The binder covered a helical surface on the BAR domain of zebrafish sorting nexin-30, where a patch of leucine, methionine and aromatic side chains lay among charged residues.

Target sequence: KLRGRPVEFAAMGEYLDMFTQKLGTIDRIAQRIIKEQTEFLMELREYGPVYSSWSSFEEDLHEPLEGVSGCVSNCSSALEELTEDMSEDFLPVLREYVLYIESMKNVLKKRDQVQAEYETKLEAVVFREDKKTPMPTDVEKCQDRVECFNADLKADWDRWQNNKRQDFRQLLTGMADKNIQYYEKCLAAWESLIPLLQDKQDAKGE

Starting minibinder: MPTIREALAALERDPDIRLSAREVFQLLAEAAGDGFFARLFGDPELRERVRRVLRRAYRQERAA

Predicted starting complex, target first:
Amino acid sequence: KLRGRPVEFAAMGEYLDMFTQKLGTIDRIAQRIIKEQTEFLMELREYGPVYSSWSSFEEDLHEPLEGVSGCVSNCSSALEELTEDMSEDFLPVLREYVLYIESMKNVLKKRDQVQAEYETKLEAVVFREDKKTPMPTDVEKCQDRVECFNADLKADWDRWQNNKRQDFRQLLTGMADKNIQYYEKCLAAWESLIPLLQDKQDAKGE
Amino acid sequence: MPTIREALAALERDPDIRLSAREVFQLLAEAAGDGFFARLFGDPELRERVRRVLRRAYRQERAA
């Protein structure tokens, strides 16, 4: 008689299902964010040069308009870098973990098969009329196989969880750092622009 | 049948991985056999090599 999946391994399966769902949702949203940022980047690359072109028709506004164009160019470069980092450094980690999850689910299925084989052989022996016969070596080998499989799986699970925690702490810290760098570059660009927009007499006056 | 290290080395030398990242992972899992996760998560250097190959396969999938 089959006992079903033990609680500890059932909890692993439930966790893997939840984690796959979360990774999939993040992946889809991140891809949309990348798409929207790329479209925004394309607009910035069209927007900035208009100011430079306009500046060629101005005397007093030449420097201010070139300043706007340069500012937008710097923000565009920063946005491109952020977007590339998301595509090249963030998403691959999620996709790597999807593969690990699929592989671990297959290991859980294999564990269930090994346990079912043992339980089937055990039932065949238990239902025999001669219950004085010692347990067959075949049944004992299957029991040992289940015990070893379970121990190995638990050890693999623990190592995987530790690596996952480290990987995702590093990933999310990197994401935060890349976003901070982007905002700092944009802030610096706009701050540098402000003096170029001020009337030189006002800026000095004091 | 190649070992995981032989299969990984071959993938590292190949300038144009024509396999998907999933196919690459499956090939490495088959080469490693029953102890795949123990080796992968017990050997940080091996895991990093696998990670690099998977990332390269993903990039080549998108370019194709």
């Amino acid at each position: 008689k089959l006992r079903g999946r033990p609680v500890e391994f059932a909890a692993m399966g439930e966790y893997l299902d939840m984690f796959t769902q979360k990774l999939g949702t993040i992946d889809r949203i991140a891809q949309r964010i990348i798409k929207e940022q790329t479209e925004f980047l394309m607009e910035l690359r069209e927007y900035g040069p208009v100011y430079s072109s306009w500046s060629s028709f101005e005397e007093d506004l030449h420097e201010p308009l070139e300043g706007v164009s340069g500012c937008v160019s710097n923000c565009s470069s920063a946005l491109e870098e952020l977007t590339e980092d998301m595509s090249e450094d963030f998403l691959p980690v999620l996709r790597e973990y999807v593969l690990y999850i699929e592989s671990m689910k297959n290991v859980l299925k294999k564990r269930d098969q090994v346990q079912a084989e043992y339980e089937t052989k055990l039932e065949a022996v238990v239902f025999r009329e001669d219950k004085k016969t010692p347990m067959p070596t075949d049944v004992e080998k299957c029991q040992d196989r289940v015990e070893c499989f379970n121990a190995d799986l638990k050890a693999d699970w623990d190592r995987w969880q530790n690596n996952k925690r480290q990987d995702f702490r590093q990933l999310l810290t990197g994401m935060a750092d890349k976003n901070i760098q982007y905002y700092e570059k944009c802030l610096a660009a706009w701050e540098s622009l402000i003096p170029l927009l001020q009337d030189k007499q006002d800026a000095k006056g004091e | 049948m190649p070992t995981i290290r032989e299969a990984l080395a071959a993938l590292e030398r190949d300038p144009d991985i024509r396999l998907s990242a999933r196919e690459v992972f499956q090939l490495l899992a088959e080469a490693a056999g029953d102890g795949f996760f123990a080796r992968l998560f017990g050997d940080p250097e091996l895991r990093e090599r696998v990670r690099r190959v998977l990332r390269r396969a993903y990039r080549q999938e998108r370019a194709a």

The binder had 64 residues, so every higher number below belongs to the target. F25 on binder helix 2 and F37, L40 and F41 on helix 3 gathered around the target's Y100. Helix 4 supplied arginines that paired with the target's E88, E96 and D167.

All structures were computed, and each edit's effect was inferred from the predicted interface rather than measured. Each step started from the template, meaning the best design so far.

## Step 1: G42D, R47H, R51L

Swapping in G42D, R47H and R51L gave a weaker predicted binder. D42 gained a salt bridge to R159, and H47 a hydrogen bond to Y100, but the two arginines' bridges to D167 disappeared, as did R51's to E96. L40 and F41 also came off Y100. Those losses probably outweighed the gains.

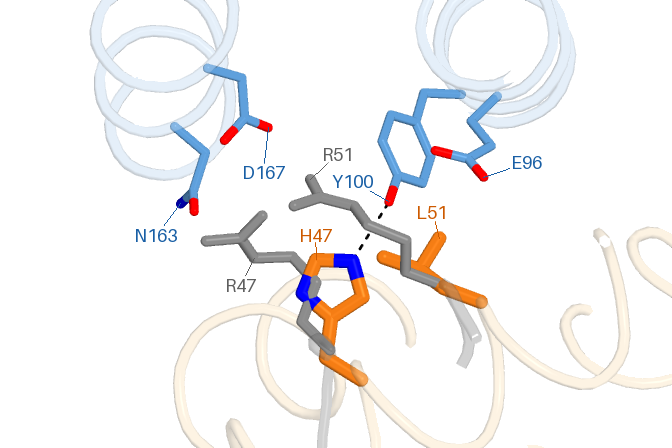
R47H and R51L, with old side chains gray, new ones orange, and target residues E96, Y100, N163 and D167 blue. These views use one predicted model apiece and draw its polar contacts as dashes; the text goes by what most predictions agree on, which may be fewer bonds.

## Step 2: F25H

For F25H, the computed verdict was detrimental. The phenylalanine had rested against L99, Y100 and S103. Histidine kept L99 and hydrogen-bonded to S103 but left Y100, suggesting that a smaller, polar ring suited this greasy patch less well.

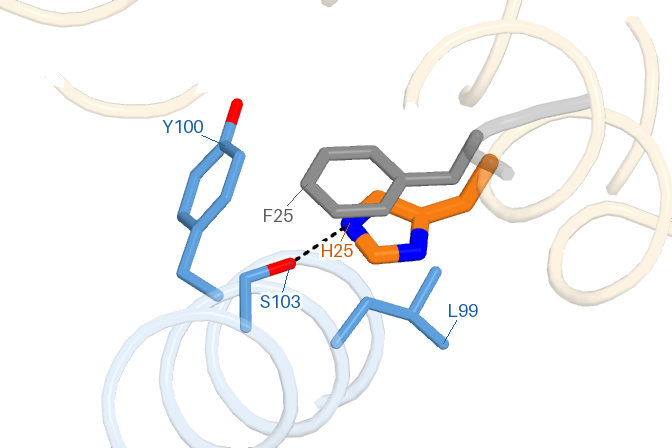
F25H beside target residues L99, Y100 and S103.

## Step 3: F37K, Y58Q, R59Y

With F37K, Y58Q and R59Y, predicted engagement stayed about the same. K37 gave up Y100 and D156 but lay along M104 and V107 and hydrogen-bonded to S103, its long chain perhaps partly replacing the ring. Q58 bonded to the backbone of P92 instead of R95. Y59 could not form a salt bridge with E88, but R62 took that over.

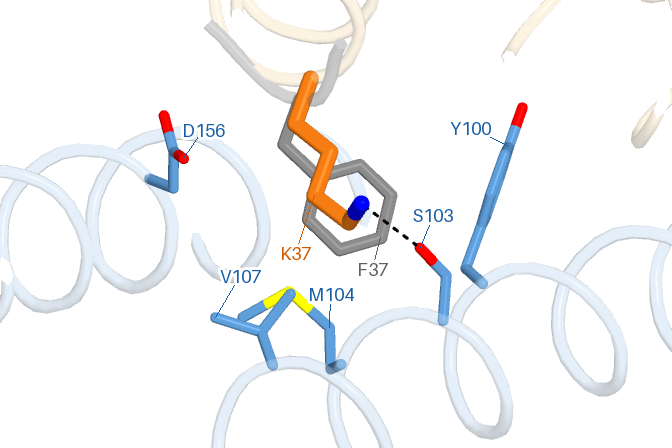
F37K among target residues Y100, S103, M104, V107 and D156.

## Step 4: A9D, L27A, E48R

The A9D, L27A and E48R variant was expected to come out level with the template. None of these positions made steady contact with the target before or after, and the shifts elsewhere, including E88 trading R59 for R62, apparently amounted to little.

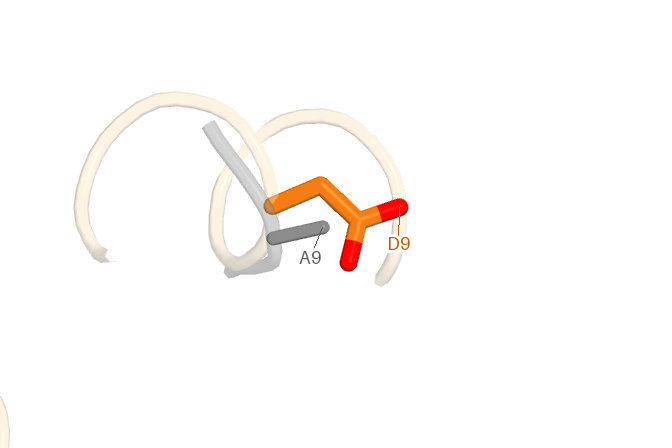
A9D, with no target residue near enough to draw.

## Step 5: Y58E

Putting in Y58E left modelled binding much like the template's. On helix 4, the tyrosine had leaned on R95 and hydrogen-bonded to its backbone. Glutamate formed a salt bridge with the same arginine, seemingly an even exchange.

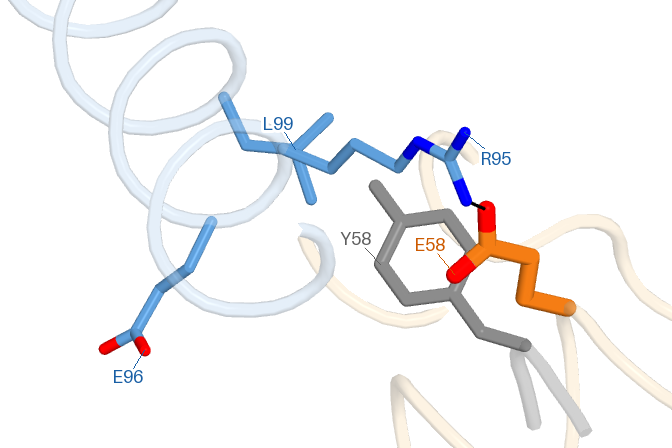
Y58E with target residues R95, E96 and L99.

## Step 6: F25L, F37S, R55V

Together, F25L, F37S and R55V were judged severely detrimental in the prediction. The binder could no longer be placed reliably, so there were no new contacts to interpret. Removing two rings from around Y100 was a plausible cause, though inseparable from the loss of R55, which had touched P92.

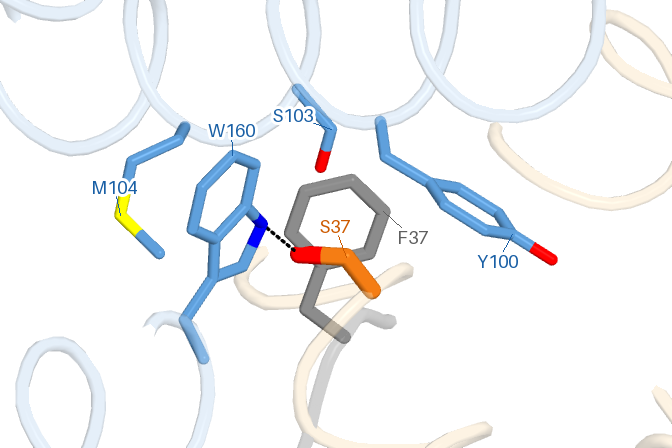
F37S with target residues Y100, S103, M104 and W160, the old binder superimposed on the new pose.

## Step 7: A10F

With A10F, predicted engagement rose slightly, and this variant replaced the starting design as the template. Neither residue at this helix 1 position held a contact with the target. Elsewhere, R62 exchanged an unfavorable approach to R95 for a bridge to E88, but nothing at the edited site explained the gain.

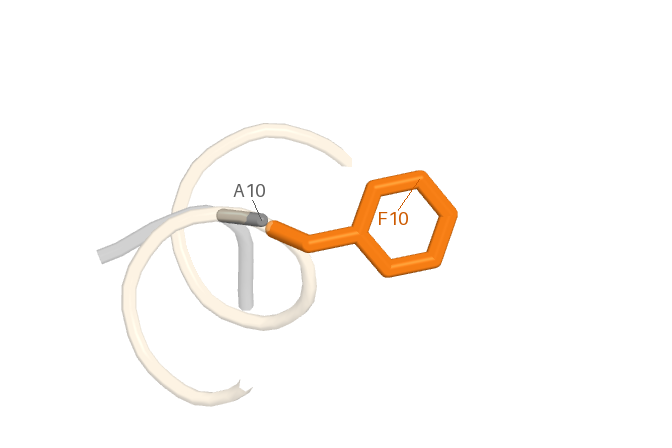
A10F, with no target residue within drawing range.

## Step 8: D34E

If tested, D34E would be expected to tie with the template. The longer acid switched this loop position's salt bridge from K110 to R145. One ion pair replaced another, and the edit was not kept.

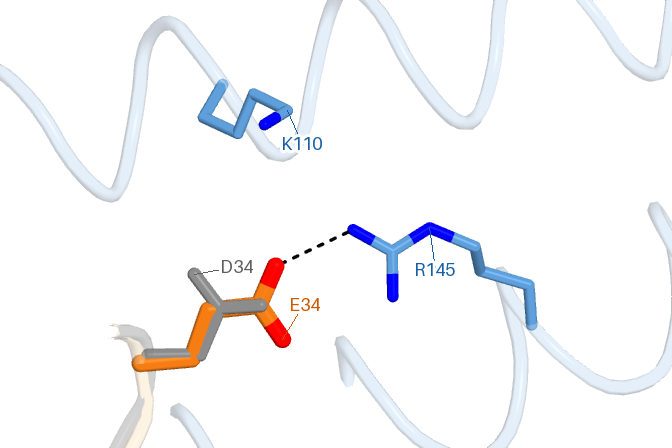
D34E with target residues K110 and R145.

## Step 9: A29V, Y58W

Introducing A29V and Y58W made a slightly stronger predicted binder, and both were carried forward. V29 on helix 2 only grazed S103. Where the tyrosine had touched just R95, tryptophan spread over P92, R95, E96 and L99. The broader ring may have helped, although neither edit was tried alone.

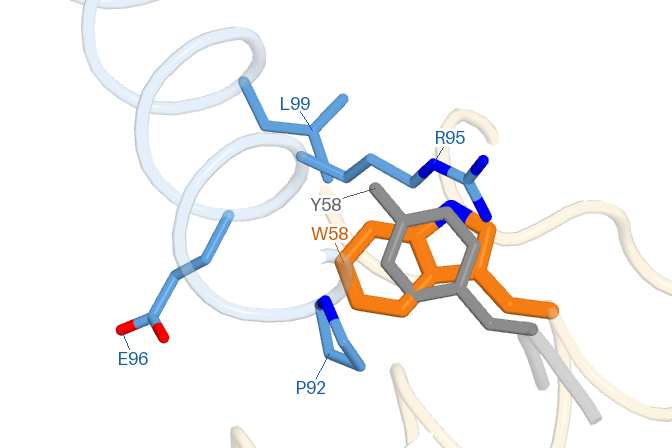
Y58W against target residues P92, R95, E96 and L99.

## Step 10: D34E, R47K, R55K

The computed verdict on D34E, R47K and R55K was beneficial, and all three entered the template. D34 had no steady partner by then, whereas E34 reached R145. K47 kept the bridge to D167, dropped the one to E96 and hydrogen-bonded to N163. R55 had merely rested on P92, while K55 also bonded to the backbone of E88 and paired with D89. Since D34E alone had been neutral on an earlier template, the lysines seemed the likelier contributors.

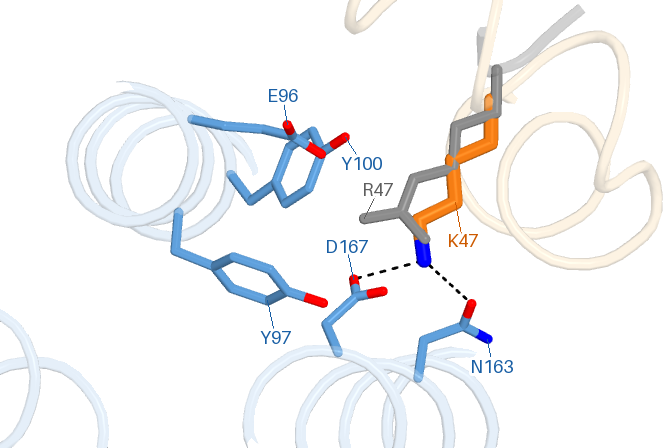
R47K near target residues E96, Y97, Y100, N163 and D167.

## Step 11: F41V

With F41V, modelled engagement fell sharply. From helix 3, the phenylalanine had touched Y100, R159, W160 and N163, and valine reached only N163. Hydrophobicity alone appeared insufficient here, probably because a short, branched side chain could not span the space the ring had filled.

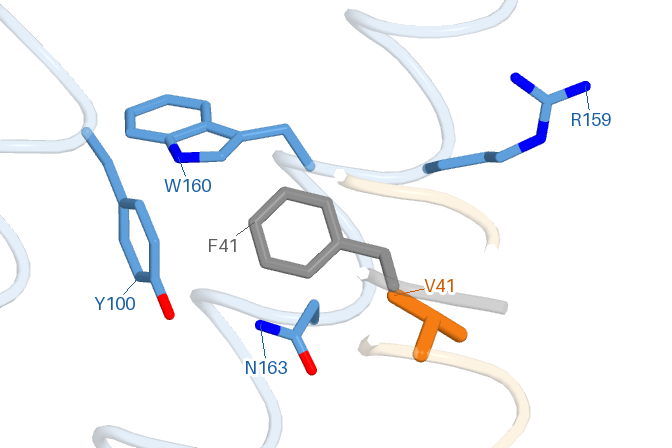
F41V among target residues Y100, R159, W160 and N163.

## Step 12: F37A

F37A was predicted to finish behind the template. The ring had covered Y100, S103, M104 and W160, whereas alanine touched only D156. A methyl group presumably left much of that nonpolar surface uncovered.

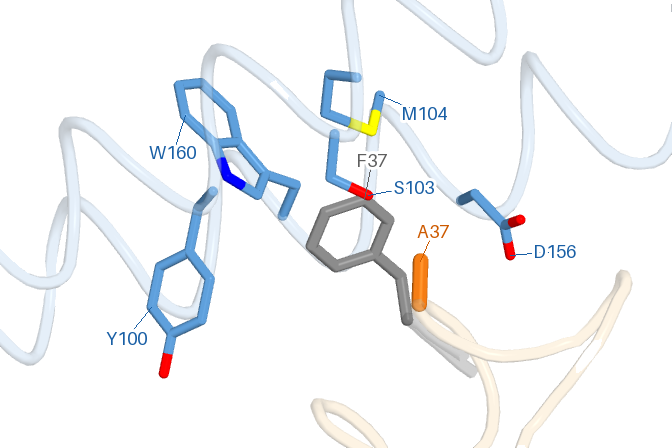
F37A with target residues Y100, S103, M104, D156 and W160.

## Step 13: R51H

Swapping in R51H strengthened predicted binding slightly, and the edit was kept. Arginine had bridged to E96 and D167. Histidine stayed against E96 and hydrogen-bonded to it, and the binder's L54 now touched E96 too. A snugger fit may have repaid the lost charge pairs, especially with K47 still holding D167.

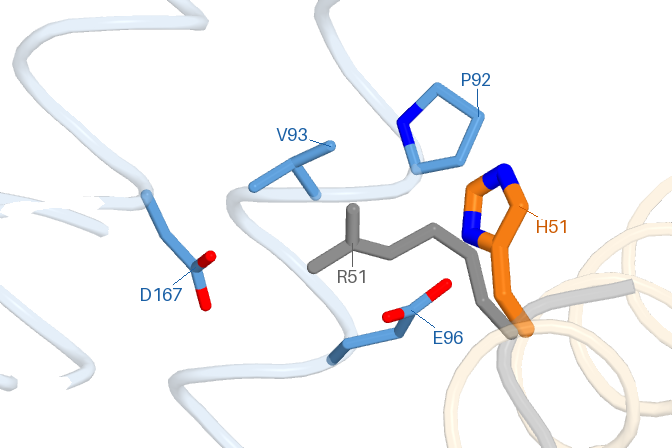
R51H near target residues P92, V93, E96 and D167.

## Step 14: S20T, G35S, H51R

Taken together, S20T, G35S and H51R were computed to be detrimental. The two loop positions had no lasting target contacts in either form. R51 recovered its bridges while L54 lost E96, consistent with the previous step, though replacing a loop glycine could also have strained the backbone.

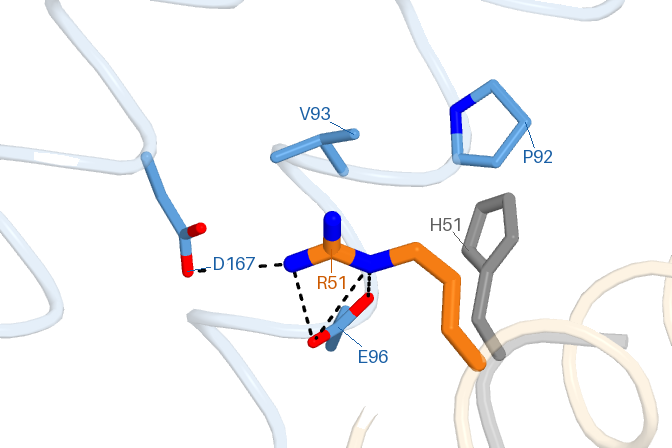
H51R near target residues P92, V93, E96 and D167.

## Step 15: H51R, W58F, R62E

With H51R, W58F and R62E, predicted engagement was essentially unchanged, and the template stood. L54 again lost E96 as R51 returned. F58 lay against R95, E96 and L99, and E62 left S87 and E88 to pair with R95. These new contacts may have offset a small cost at position 51.

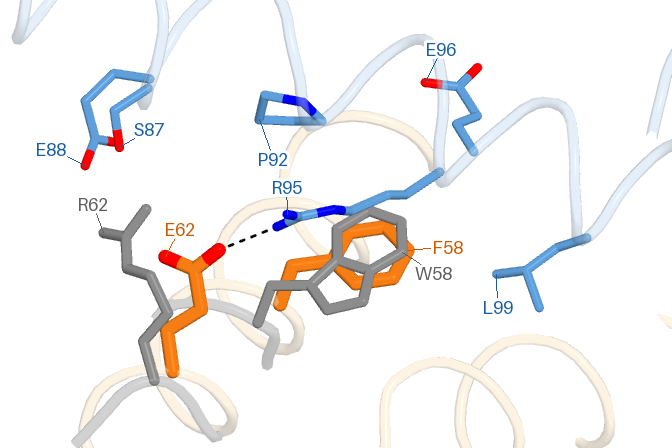
W58F and R62E with target residues S87, E88, P92, R95, E96 and L99.

## Step 16: V29A, K47R, K55R

If tested, the triple reversion V29A, K47R and K55R would be expected to fall far behind the template. A29 lost a light touch on S103, and R55 kept most of the lysine's contacts. R47 left N163 for E96 and Y100 while retaining D167, and F37 slipped off W160. The bulkier arginine might have disturbed the aromatic cluster, but the contacts did not account for so large a drop.

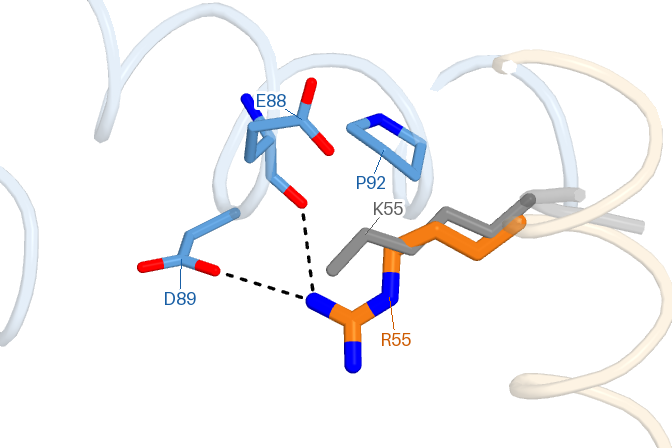
K55R beside target residues E88, D89 and P92.

## Step 17: F37P, H51R, W58F

Bringing in F37P, H51R and W58F produced a weaker modelled binder. Proline kept Y100 and M104 but lost S103 and W160, and it may have distorted helix 3. R51 regained its bridges, and F58 touched the same residues as the tryptophan. The cost could not be assigned to one edit.

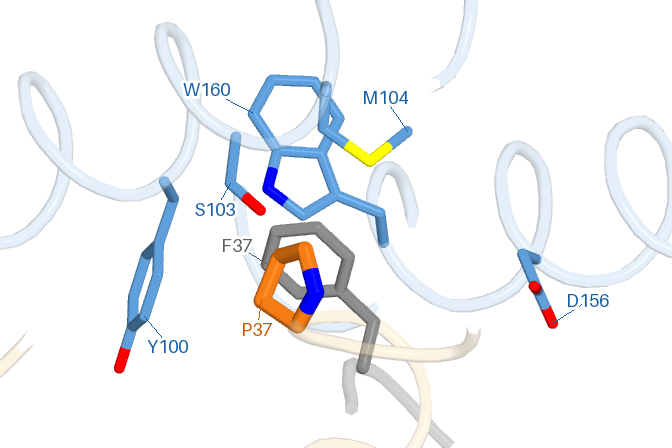
F37P among target residues Y100, S103, M104, D156 and W160.

## The design and its target

The best design was the template from step 13, carrying A10F, A29V, D34E, R47K, R51H, R55K and Y58W. It was predicted to bind far better than the start, with a confidently modelled interface.

Final sequence: MPTIREALAFLERDPDIRLSAREVFQLLVEAAGEGFFARLFGDPELKERVHRVLKRAWRQERAA

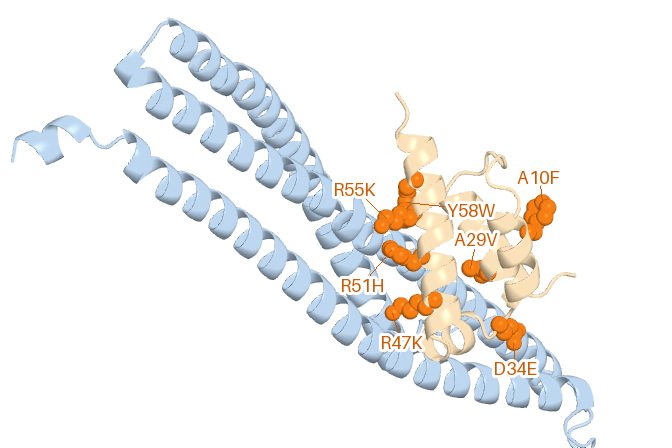
The final complex, with the target pale blue, the binder pale orange and side chains that differ from the start as orange spheres.

The predictions favored phenylalanines at binder positions 25, 37 and 41, covering the target's Y100 and neighboring L99, M104 and W160, with L40 and L54 alongside. On helix 4 they favored lysines at 47 and 55, facing D167 and D89, over arginines, although these were only compared in combination. Histidine at 51 had a slight edge against E96, so extra salt bridges were not automatically an advantage. Position 58, beside R95, accepted varied chemistry, with tryptophan part of a small gain.

The predictions argued against valine at 41, histidine at 25 and small residues at 37, where a long lysine was tolerated alongside other edits. They also suggested caution about removing the positive charge from both 47 and 51, which left the target's D167 without its salt bridges to the binder.